# Antibody Fv variants against an HMA domain-containing protein

Target, an HMA domain-containing protein from a Deltaproteobacteria bacterium: MPRYLHGSRRNMRPIAIVPRPGHDIGIELHDAATCLRNAGIDAHNAASGRAFALIWVDDENVLNAVETLRIAGFQATALTETDVPH

Starting Fv, numbered sequentially along each chain: VH: QVQLVQSGAEVRKPGASVTVSCKTSGYTFTSPGIVWVRQAPGQGLEWMGVILPKDGNTYFAQKFKGRVTLTRDTSTSTVFMELSSLRSDDTAIYYCARLNPGDLDKQLGFSLDFWGQGTLVTVSS VL: DIVMTQSPLSLPVTPGEAASISCRSSQSLNVFNVDPGPDWYLQKPGQSPQLLIYLNSNRFTGVPHRFSGSGSGTEFTLKISRVEAEDVGVYYCMQTFSGLTFGQGTKVEIK

The predicted pose of the binder on its target:
């Protein structure tokens, strides 16, 4: 039985999406999430702020997710736990 | 040994289509992407698009959206690039290259580590 | 789209001298201080391009140590410490942060 209900989501990693100049961050986040879904990559959470958005994916998918997003034209960066804002 | 071997030179009239193949060997076909780059005579390199052979997803430079189709045949480890509605300024050498993903422990990024020999496509009336 | 601008476009060199090629991006390639920067490729006369430097500063397998890459943000440099006759050709930078974009190329030739 997974420990998910006890806050064991530490095996996920955030990907930051920086909107291109003049692009709406909400639309970029939506389109980035759609891109991941079309590639079969599960996104477990998302949040957006003024400067960038975050999408969380499983650790094993981080390389594929960043690769897919960048090749699709999104400005995506994998963050470490220490880089994630609270 | 990683190799990318492309089909031979093509001549077409304006308005036609052309297909260039890129057969891969020496690695697991479904892992890295395959990128298509062209080079007009005396000009620089221009990215056209990429296919991810595992799922067949494709992504294109904006300039080429709607004119380029990328497909793959996993049974022969081959990708195909079709360029439609050809114009004389599509005369170029067309390259396939392997897109090698980065390392999670270092910085994420891509490299085009192995290239095909190039295929000359000439469009003339 | 991210534009990569190279300078100079033509670089005549004397064998044994150093050479330096600049590549500038239209926006920062080093967001969150974790992104590495561009690749560098060499296309020798009559050949396909070949990878020299990946992720700003990493030499690809078999590339001589006279080649080095550096830079951050929007400005990147490829240096050749002692140019040899086999180094002639056209050098391209390429960004991979948002799609793929090549610089316009720098032709290195022996004068």
């Amino acid at each position: 039985m997974p420990r998910y209900l006890h806050g064991s989501r530490r095996n996920m990693r955030p990907i930051a999406i920086v909107p291109r100049p003049g692009h709406d961050i909400g639309i970029e986040l939506h389109d980035a999430a759609t891109c991941l879904r079309n590639a079969g990559i599960d996104a477990h959470n998302a949040a957006s702020g003024r400067a960038f958005a975050l999408i969380w994916v499983d650790d094993e998918n981080v390389l594929n997710a960043v690769e897919t997003l960048r090749i699709a034209g999104f400005q995506a960066t994998a963050l470490t736990e220490t880089d994630v804002p609270h | 040994q990683v190799q990318l071997v492309q089909s031979g030179a093509e001549v077409r009239k304006p308005g036609a289509s052309v297909t260039v193949s890129c057969k891969t060997s020496g690695y697991t076909f479904t892992s890295p992407g395959i990128v298509w780059v062209r080079q007009a005579p005396g000009q620089g390199l221009e990215w056209m698009g990429v296919i991810l052979p595992k799922d067949g997803n494709t992504y294109f430079a904006q300039k080429f959206k709607g004119r380029v189709t990328l497909t793959r045949d996993t049974s022969t480890s081959t990708v195909f690039m079709e360029l439609s509605s050809l114009r004389s300024d599509d005369t170029a050498i067309y390259y396939c290259a392997r897109l090698n993903p980065g390392d999670l422990d270092k910085q994420l990024g891509f490299s085009l580590d192995f290239w095909g020999q190039g295929t000359l496509v000439t469009v003339s009336s | 789209d991210i534009v990569m601008t190279q300078s100079p476009l033509s670089l005549p060199v004397t064998p044994g001298e150093a050479a330096s090629i600049s590549c500038r991006s239209s926006q920062s390639l080093n967001v969150f201080n974790v992104d590495p920067g561009p690749d560098w490729y060499l296309q020798k006369p009559g050949q396909s391009p070949q990878l020299l430097i990946y992720l700003n500063s990493n030499r690809f397998t078999g590339v001589p140590h006279r080649f080095s890459g550096s830079g951050s943000g929007t400005e990147f440099t490829l240096k050749i410490s002692r140019v040899e006759a086999e180094d002639v050709g056209v050098y391209y930078c390429m960004q991979t942060f948002s799609g793929l974009t090549f610089g316009q190329g720098t032709k290195v030739e022996i004068k």

All structures and binding effects described here are computed predictions, not experimental measurements.

## VH L52→F + VH K106→D + VH L108→I

VH L52, in CDR-H2, grazes target T68. In CDR-H3, K106 has no lasting contact, while L108 makes a backbone hydrogen bond to target R70.

Predicted binding is improved, and the variant becomes the incumbent. VH F52 rests against target I71, VH I108 meets target L63 and V66, and VH D106 remains unengaged. Better coverage of these nonpolar helical residues is a plausible reason, although no single mutation can be credited.

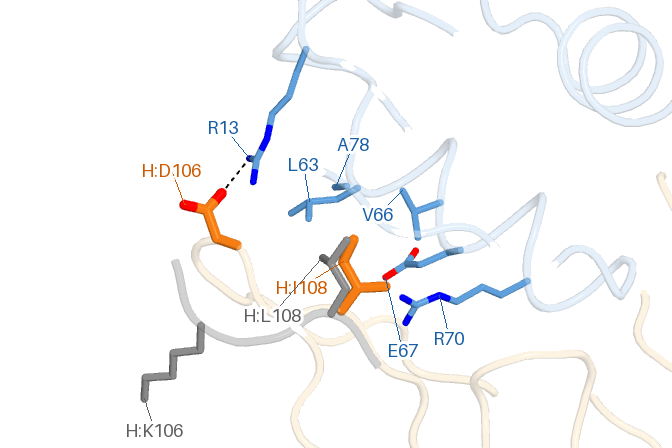
VH L108→I and VH K106→D near target R13, L63, V66 and R70, with old side chains in gray, new ones in orange and target residues in blue. These views use one predicted model apiece and draw its polar contacts as dashes; a bond that most other predictions lack is treated as absent in the text.

## VH D55→R + VL F32→L

VH D55, in CDR-H2, only brushes target A39. VL F32, in CDR-L1, spreads across target A16, V18, F52, T77 and L79.

The variant scores below the incumbent. VH R55 hydrogen-bonds to the backbone of target A39, but VL L32 retains only target F52 and L79, and VL Q27 loses its hydrogen bond to target Q75. These losses may outweigh the gains in this combination.

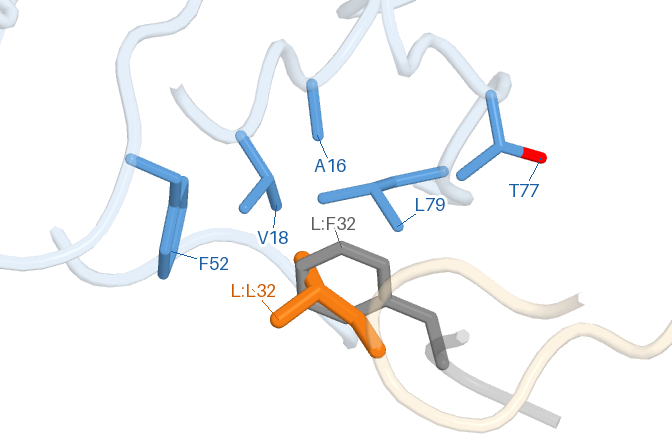
VL F32→L beside target A16, V18, F52, T77 and L79.

## VH N57→L + VL F32→T + VL L100→M

VH N57, in CDR-H2, hydrogen-bonds to the backbone of target N38. VL F32 covers the patch around target F52 and L79, and VL L100, in CDR-L3, touches target I71.

Predicted binding is greatly reduced. VH L57 reaches target A39 but cannot form a side-chain hydrogen bond, VL T32 merely skims target T77 and L79, and VL M100 finds no steady partner. Threonine is probably too short and polar for that greasy patch, though all three positions give something up.

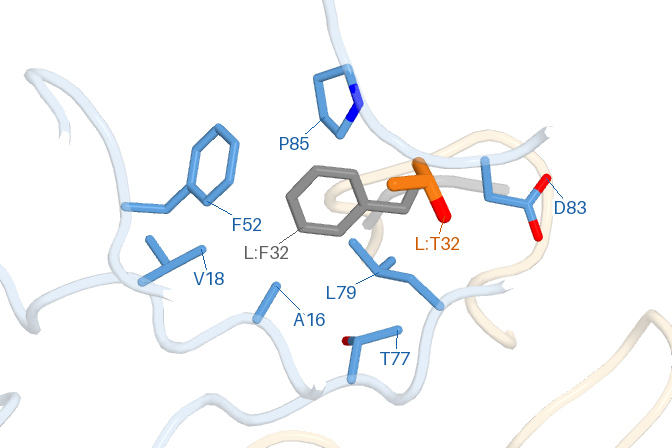
VL F32→T with target A16, V18, F52, T77 and L79.

## VH P101→A + VH I108→H + VL S98→K

In CDR-H3, P101 lightly touches target E67, and I108 lies against target L63 and V66. VL S98, in CDR-L3, hydrogen-bonds to the backbone of target G73.

This variant scores far below the incumbent, and its placement on the target is too uncertain to assign contacts. Histidine may suit the nonpolar helix poorly, lysine may be too long for the serine's role, and alanine may loosen CDR-H3.

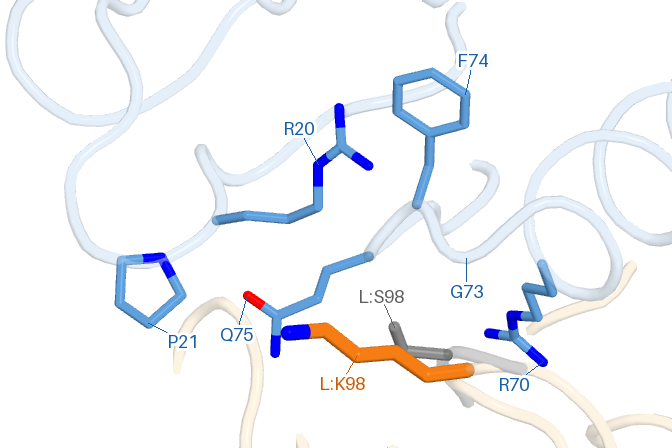
VL S98→K near target R70, G73, F74 and Q75.

## VH V50→L + VL S98→K

VH V50, in CDR-H2, sits against target I71, and VL S98 bonds to the backbone of target G73.

Predicted binding is sharply reduced, with no dependable model of the complex. Lysine at VL 98 is common to this variant and the previous one, which makes it a suspect, perhaps because it brings bulk and positive charge near target R70. Crowding by VH L50 is also possible.

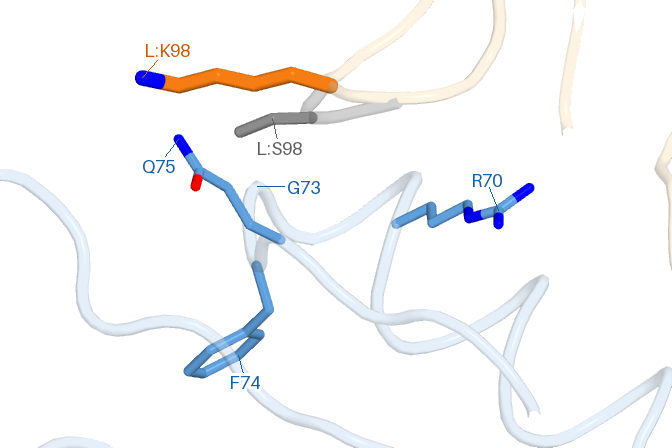
VL S98→K alongside target R70, G73 and Q75.

## VH N57→I + VH Y59→N

Both positions lie in CDR-H2, where N57 bonds to the backbone of target N38 and Y59 covers target C35, I71 and A72.

The pair scores far below the incumbent, and the binding geometry cannot be established. Isoleucine lacks a hydrogen-bonding group and asparagine lacks the tyrosine's reach, so the loop may lose both holds.

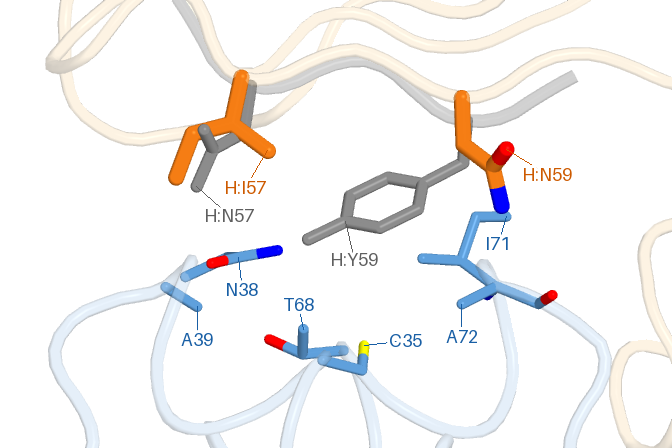
VH Y59→N and VH N57→I, with the variant laid onto the earlier design's pose, near target C35, N38, I71 and A72.

## VH I108→L + VL D35→P

VH I108 contacts target L63 and V66. VL D35, in CDR-L1, forms a salt bridge with target R70 and a hydrogen bond with target T77.

Predicted binding is reduced. The restored VH L108 keeps both helix contacts and adds target A78 and a backbone bond to R70, whereas VL P35 makes no lasting contact. Proline is the likelier liability, since it removes polar interactions and restricts the loop's backbone.

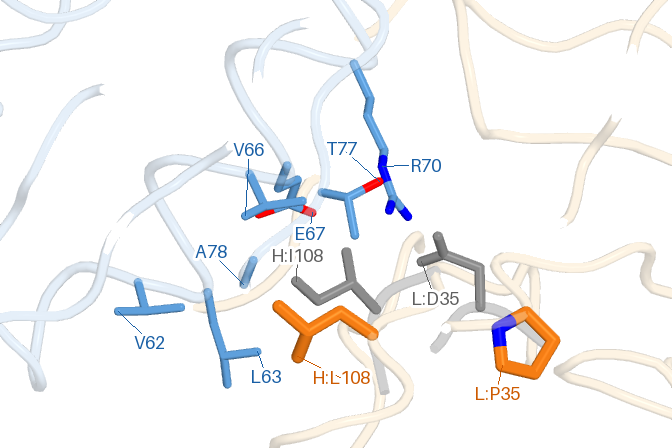
VH I108→L and VL D35→P among target L63, V66, R70, T77 and A78.

## VL F32→L + VL P36→V

Within CDR-L1, F32 spans target A16, V18, F52, T77 and L79, while P36 has no regular partner.

The variant scores above the incumbent and replaces it. VL L32 again touches only target F52 and L79, but VL V36 now lies against target R70. VL Q27 gains target P21, VL F97 gains A76, and VH L99 gains I71.

VL D35 loses its bonds to target R70 and T77, so these are evidently dispensable here. Since leucine at VL 32 also appeared in a lower-scoring variant, its value may depend on context: removing the proline could let the loop settle differently.

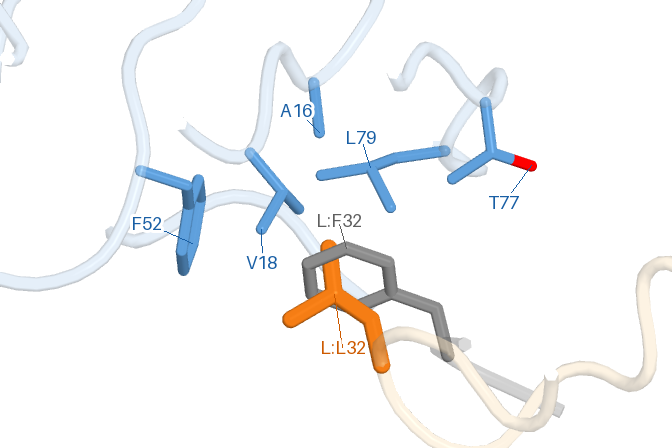
VL F32→L against target A16, V18, F52, T77 and L79.

## VH D103→E + VL V31→P

VH D103, in CDR-H3, makes no persistent contact. VL V31, in CDR-L1, skims target V18 and T77.

Predicted binding is improved, making this the new incumbent. VH E103 forms a salt bridge with R13 on a target strand. VH D106 now pairs with the same arginine and touches target T80, although VL Q27 loses its bond to target Q75. Glutamate's extra methylene probably brings the charge within reach. VL P31 touches as lightly as valine did, so any contribution from it may come through loop shape.

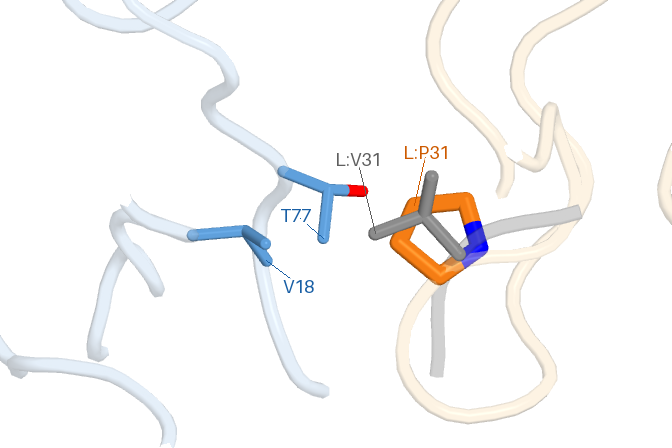
VL V31→P next to target V18 and T77.

## VH D106→M + VL F97→D

VH D106 pairs with target R13 and touches T80. VL F97, in CDR-L3, lies across target R70, Q75 and A76.

The result is a large reduction in predicted binding. VH M106 keeps target T80 but has no charge to offer R13. VL D97 hydrogen-bonds to target Q75 in place of the ring's broad contact, and VL V36 leaves target R70. Losing a salt bridge and an aromatic surface together likely explains the drop.

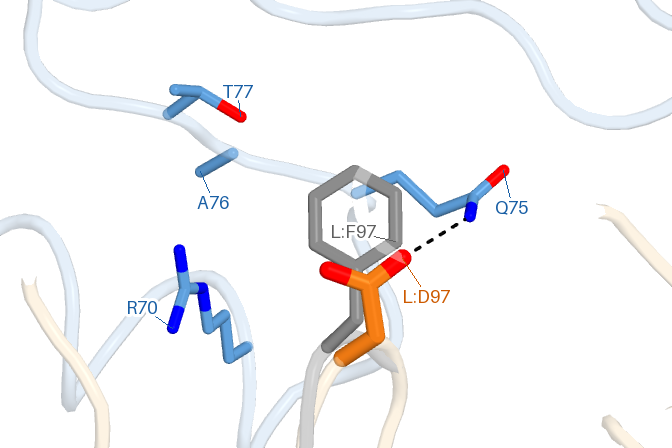
VL F97→D with target R70, Q75, A76 and T77.

## VH D55→R + VL V34→I + VL L100→I

VH D55 has no steady contact in the incumbent. VL V34, in CDR-L1, grazes target T77, A78 and L79, and VL L100 grazes target I71.

Predicted binding is essentially unchanged, and the incumbent stays. VH R55 again bonds to the backbone of target A39, VL I100 sits more firmly against target I71, and VL I34 remains marginal. VH D106 slips off target T80. The new bond may bring little because water can satisfy an exposed backbone about as well.

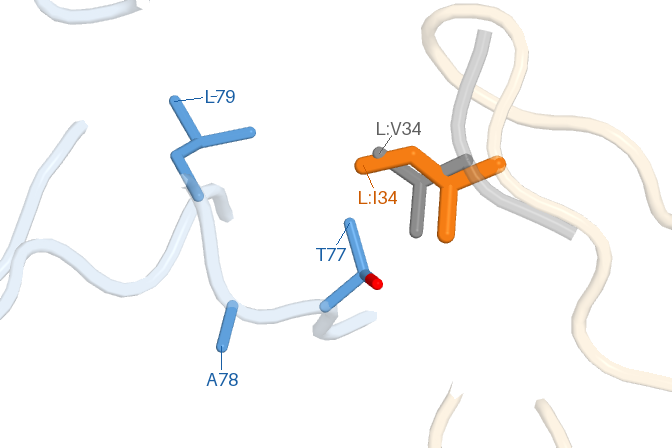
VL V34→I near target T77, A78 and L79.

## VH Y59→R + VL S98→N

VH Y59 rests on target I71 and A72, while VL S98 bonds to the backbone of target G73.

The variant scores about level with the incumbent, which is retained. VH R59 keeps target I71 and hydrogen-bonds to the backbone of R70, and VL N98 bonds to target Q75 instead of G73. Meanwhile VH V50 and L99 leave target I71, and VH D106 loses its salt bridge. Gains and losses appear to cancel, with arginine's long aliphatic stem perhaps standing in for the tyrosine ring.

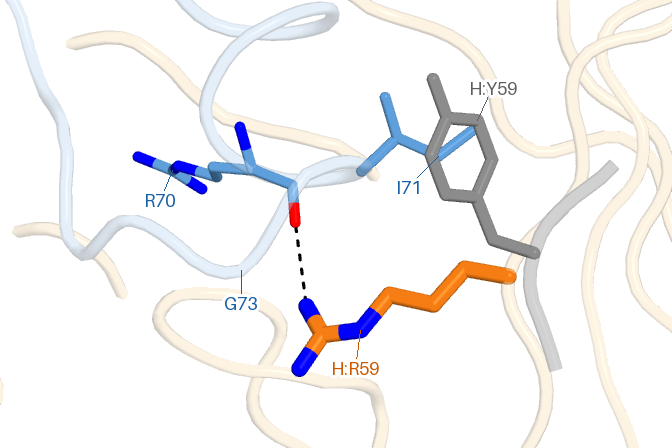
VH Y59→R near target R70, I71 and G73, with the old binder laid onto the new pose.

## VL V34→Q + VL F97→R

VL V34 lies at the fringe of target T77, A78 and L79. VL F97 covers target R70, Q75 and A76.

Predicted binding is reduced. VL Q34 meets target T77 and bonds to the backbone of A78, but VL R97 offers only a hydrogen bond to target Q75, and VH D106 parts from target R13. The new polar bonds seem not to replace the ring, and a positive charge beside target R70 may add a penalty.

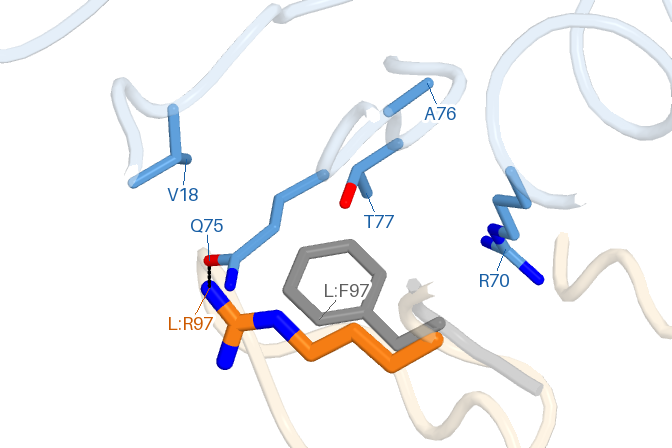
VL F97→R beside target R70, Q75 and A76.

## VH F52→S + VH F110→W

Both rings face the target helix, with VH F52 against E67 and I71, and VH F110, in CDR-H3, against V66, E67 and R70.

This pair falls far below the incumbent. VH S52 no longer engages the target, and VH W110 exchanges target V66 for I71. VL V36 and F97 both lose target R70. Serine probably leaves a gap, while the larger indole may displace neighbouring contacts.

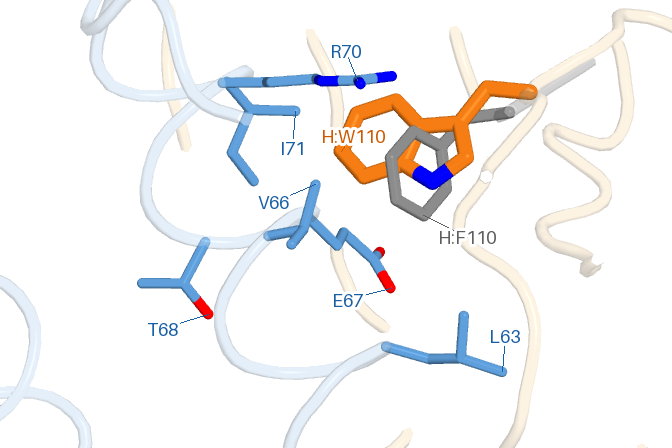
VH F110→W facing target V66, E67, R70 and I71.

## VL Q27→L + VL F97→V

VL Q27, in CDR-L1, touches target P21, and VL F97 spans target R70, Q75 and A76.

Predicted binding is greatly reduced. VL L27 just brushes target Q75, which is also the only residue VL V97 retains, and the salt bridge from VH D106 disappears. Nonpolar character alone seems insufficient at VL 97, where the ring's breadth may matter, although the loss of glutamine could share the blame.

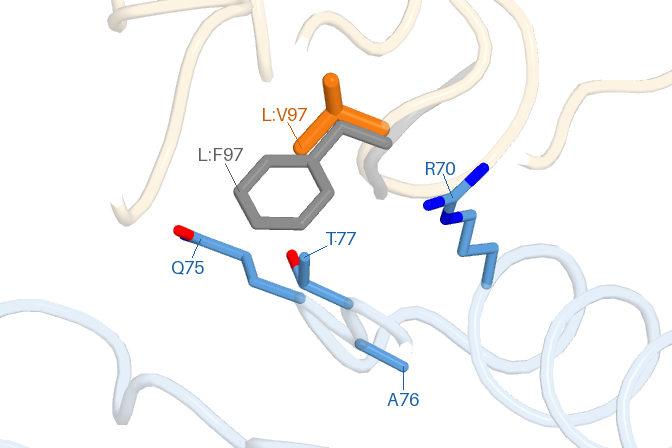
VL F97→V near target R70, Q75 and A76.

## VH D106→K + VL V36→L

VH D106 engages target R13 and T80, and VL V36 lies against target R70.

The variant scores below the incumbent. The restored VH K106 forms a salt bridge with target D83 instead of R13. VL L36 only grazes target R70 and T77, and VL F97 also loses R70. Weaker coverage of that arginine may be the cost, or the new ion pair may be worth less than the old.

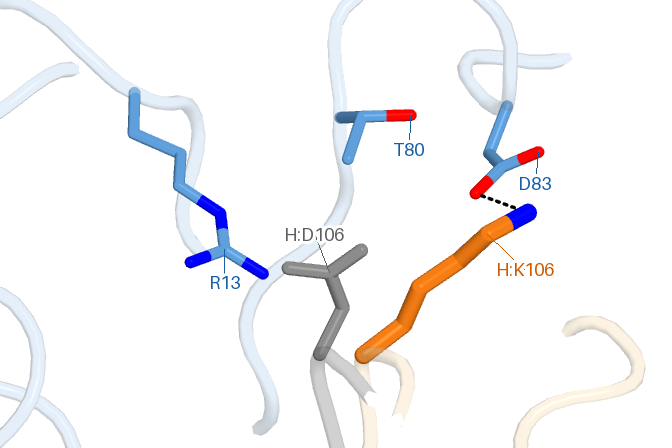
VH D106→K among target R13, T80 and D83.

## The final design

The best design is the last incumbent, which carries VH L52→F + D103→E + K106→D + L108→I and VL V31→P + F32→L + P36→V. Its predicted binding is greatly improved over the start, and its interface is modelled with confidence.

Final Fv: VH: QVQLVQSGAEVRKPGASVTVSCKTSGYTFTSPGIVWVRQAPGQGLEWMGVIFPKDGNTYFAQKFKGRVTLTRDTSTSTVFMELSSLRSDDTAIYYCARLNPGELDDQIGFSLDFWGQGTLVTVSS VL: DIVMTQSPLSLPVTPGEAASISCRSSQSLNPLNVDVGPDWYLQKPGQSPQLLIYLNSNRFTGVPHRFSGSGSGTEFTLKISRVEAEDVGVYYCMQTFSGLTFGQGTKVEIK

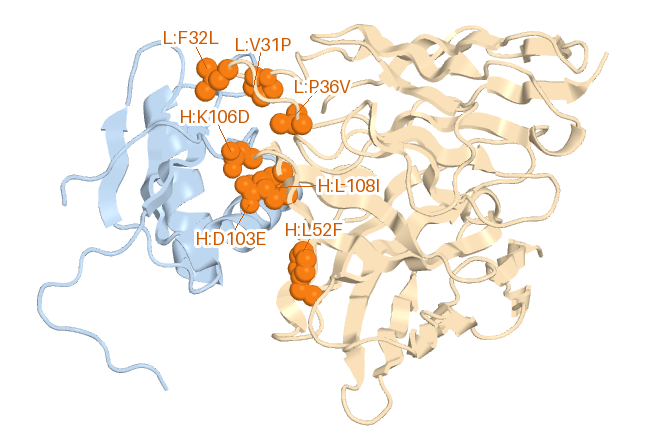
The whole final complex, with the target in pale blue, the binder in pale orange and side chains that differ from the start as orange spheres.

## What this target wants from a binder

The predictions favor nonpolar coverage of the target helix bearing L63, V66, E67, R70 and I71. Aromatic VH F52 and F110 supply it alongside aliphatic VH V50, L99 and I108. VH 59 appears to need a long side chain, either tyrosine or arginine.

Target R70 is held by backbone hydrogen bonds from VH I108 and VL G99, with VH F110, VL V36 and VL F97 around it. Every variant replacing VL F97 scores lower, though each carries another mutation. Nearby, the models accept a small hydrogen-bonding residue at VL 98 and favor a sizeable hydrophobe at VL 32 for target F52 and L79. Target R13 is best served by acidic residues at VH 103 and 106.

The predictions argue against lysine at VL 98, proline at VL 35, hydrophobic replacements for VH N57, and small polar residues at VH 52, VH 59 or VL 32. Because mutations were always combined, these preferences remain inferences. Added peripheral hydrogen bonds bring no evident predicted gain, so preserving the nonpolar contacts comes first.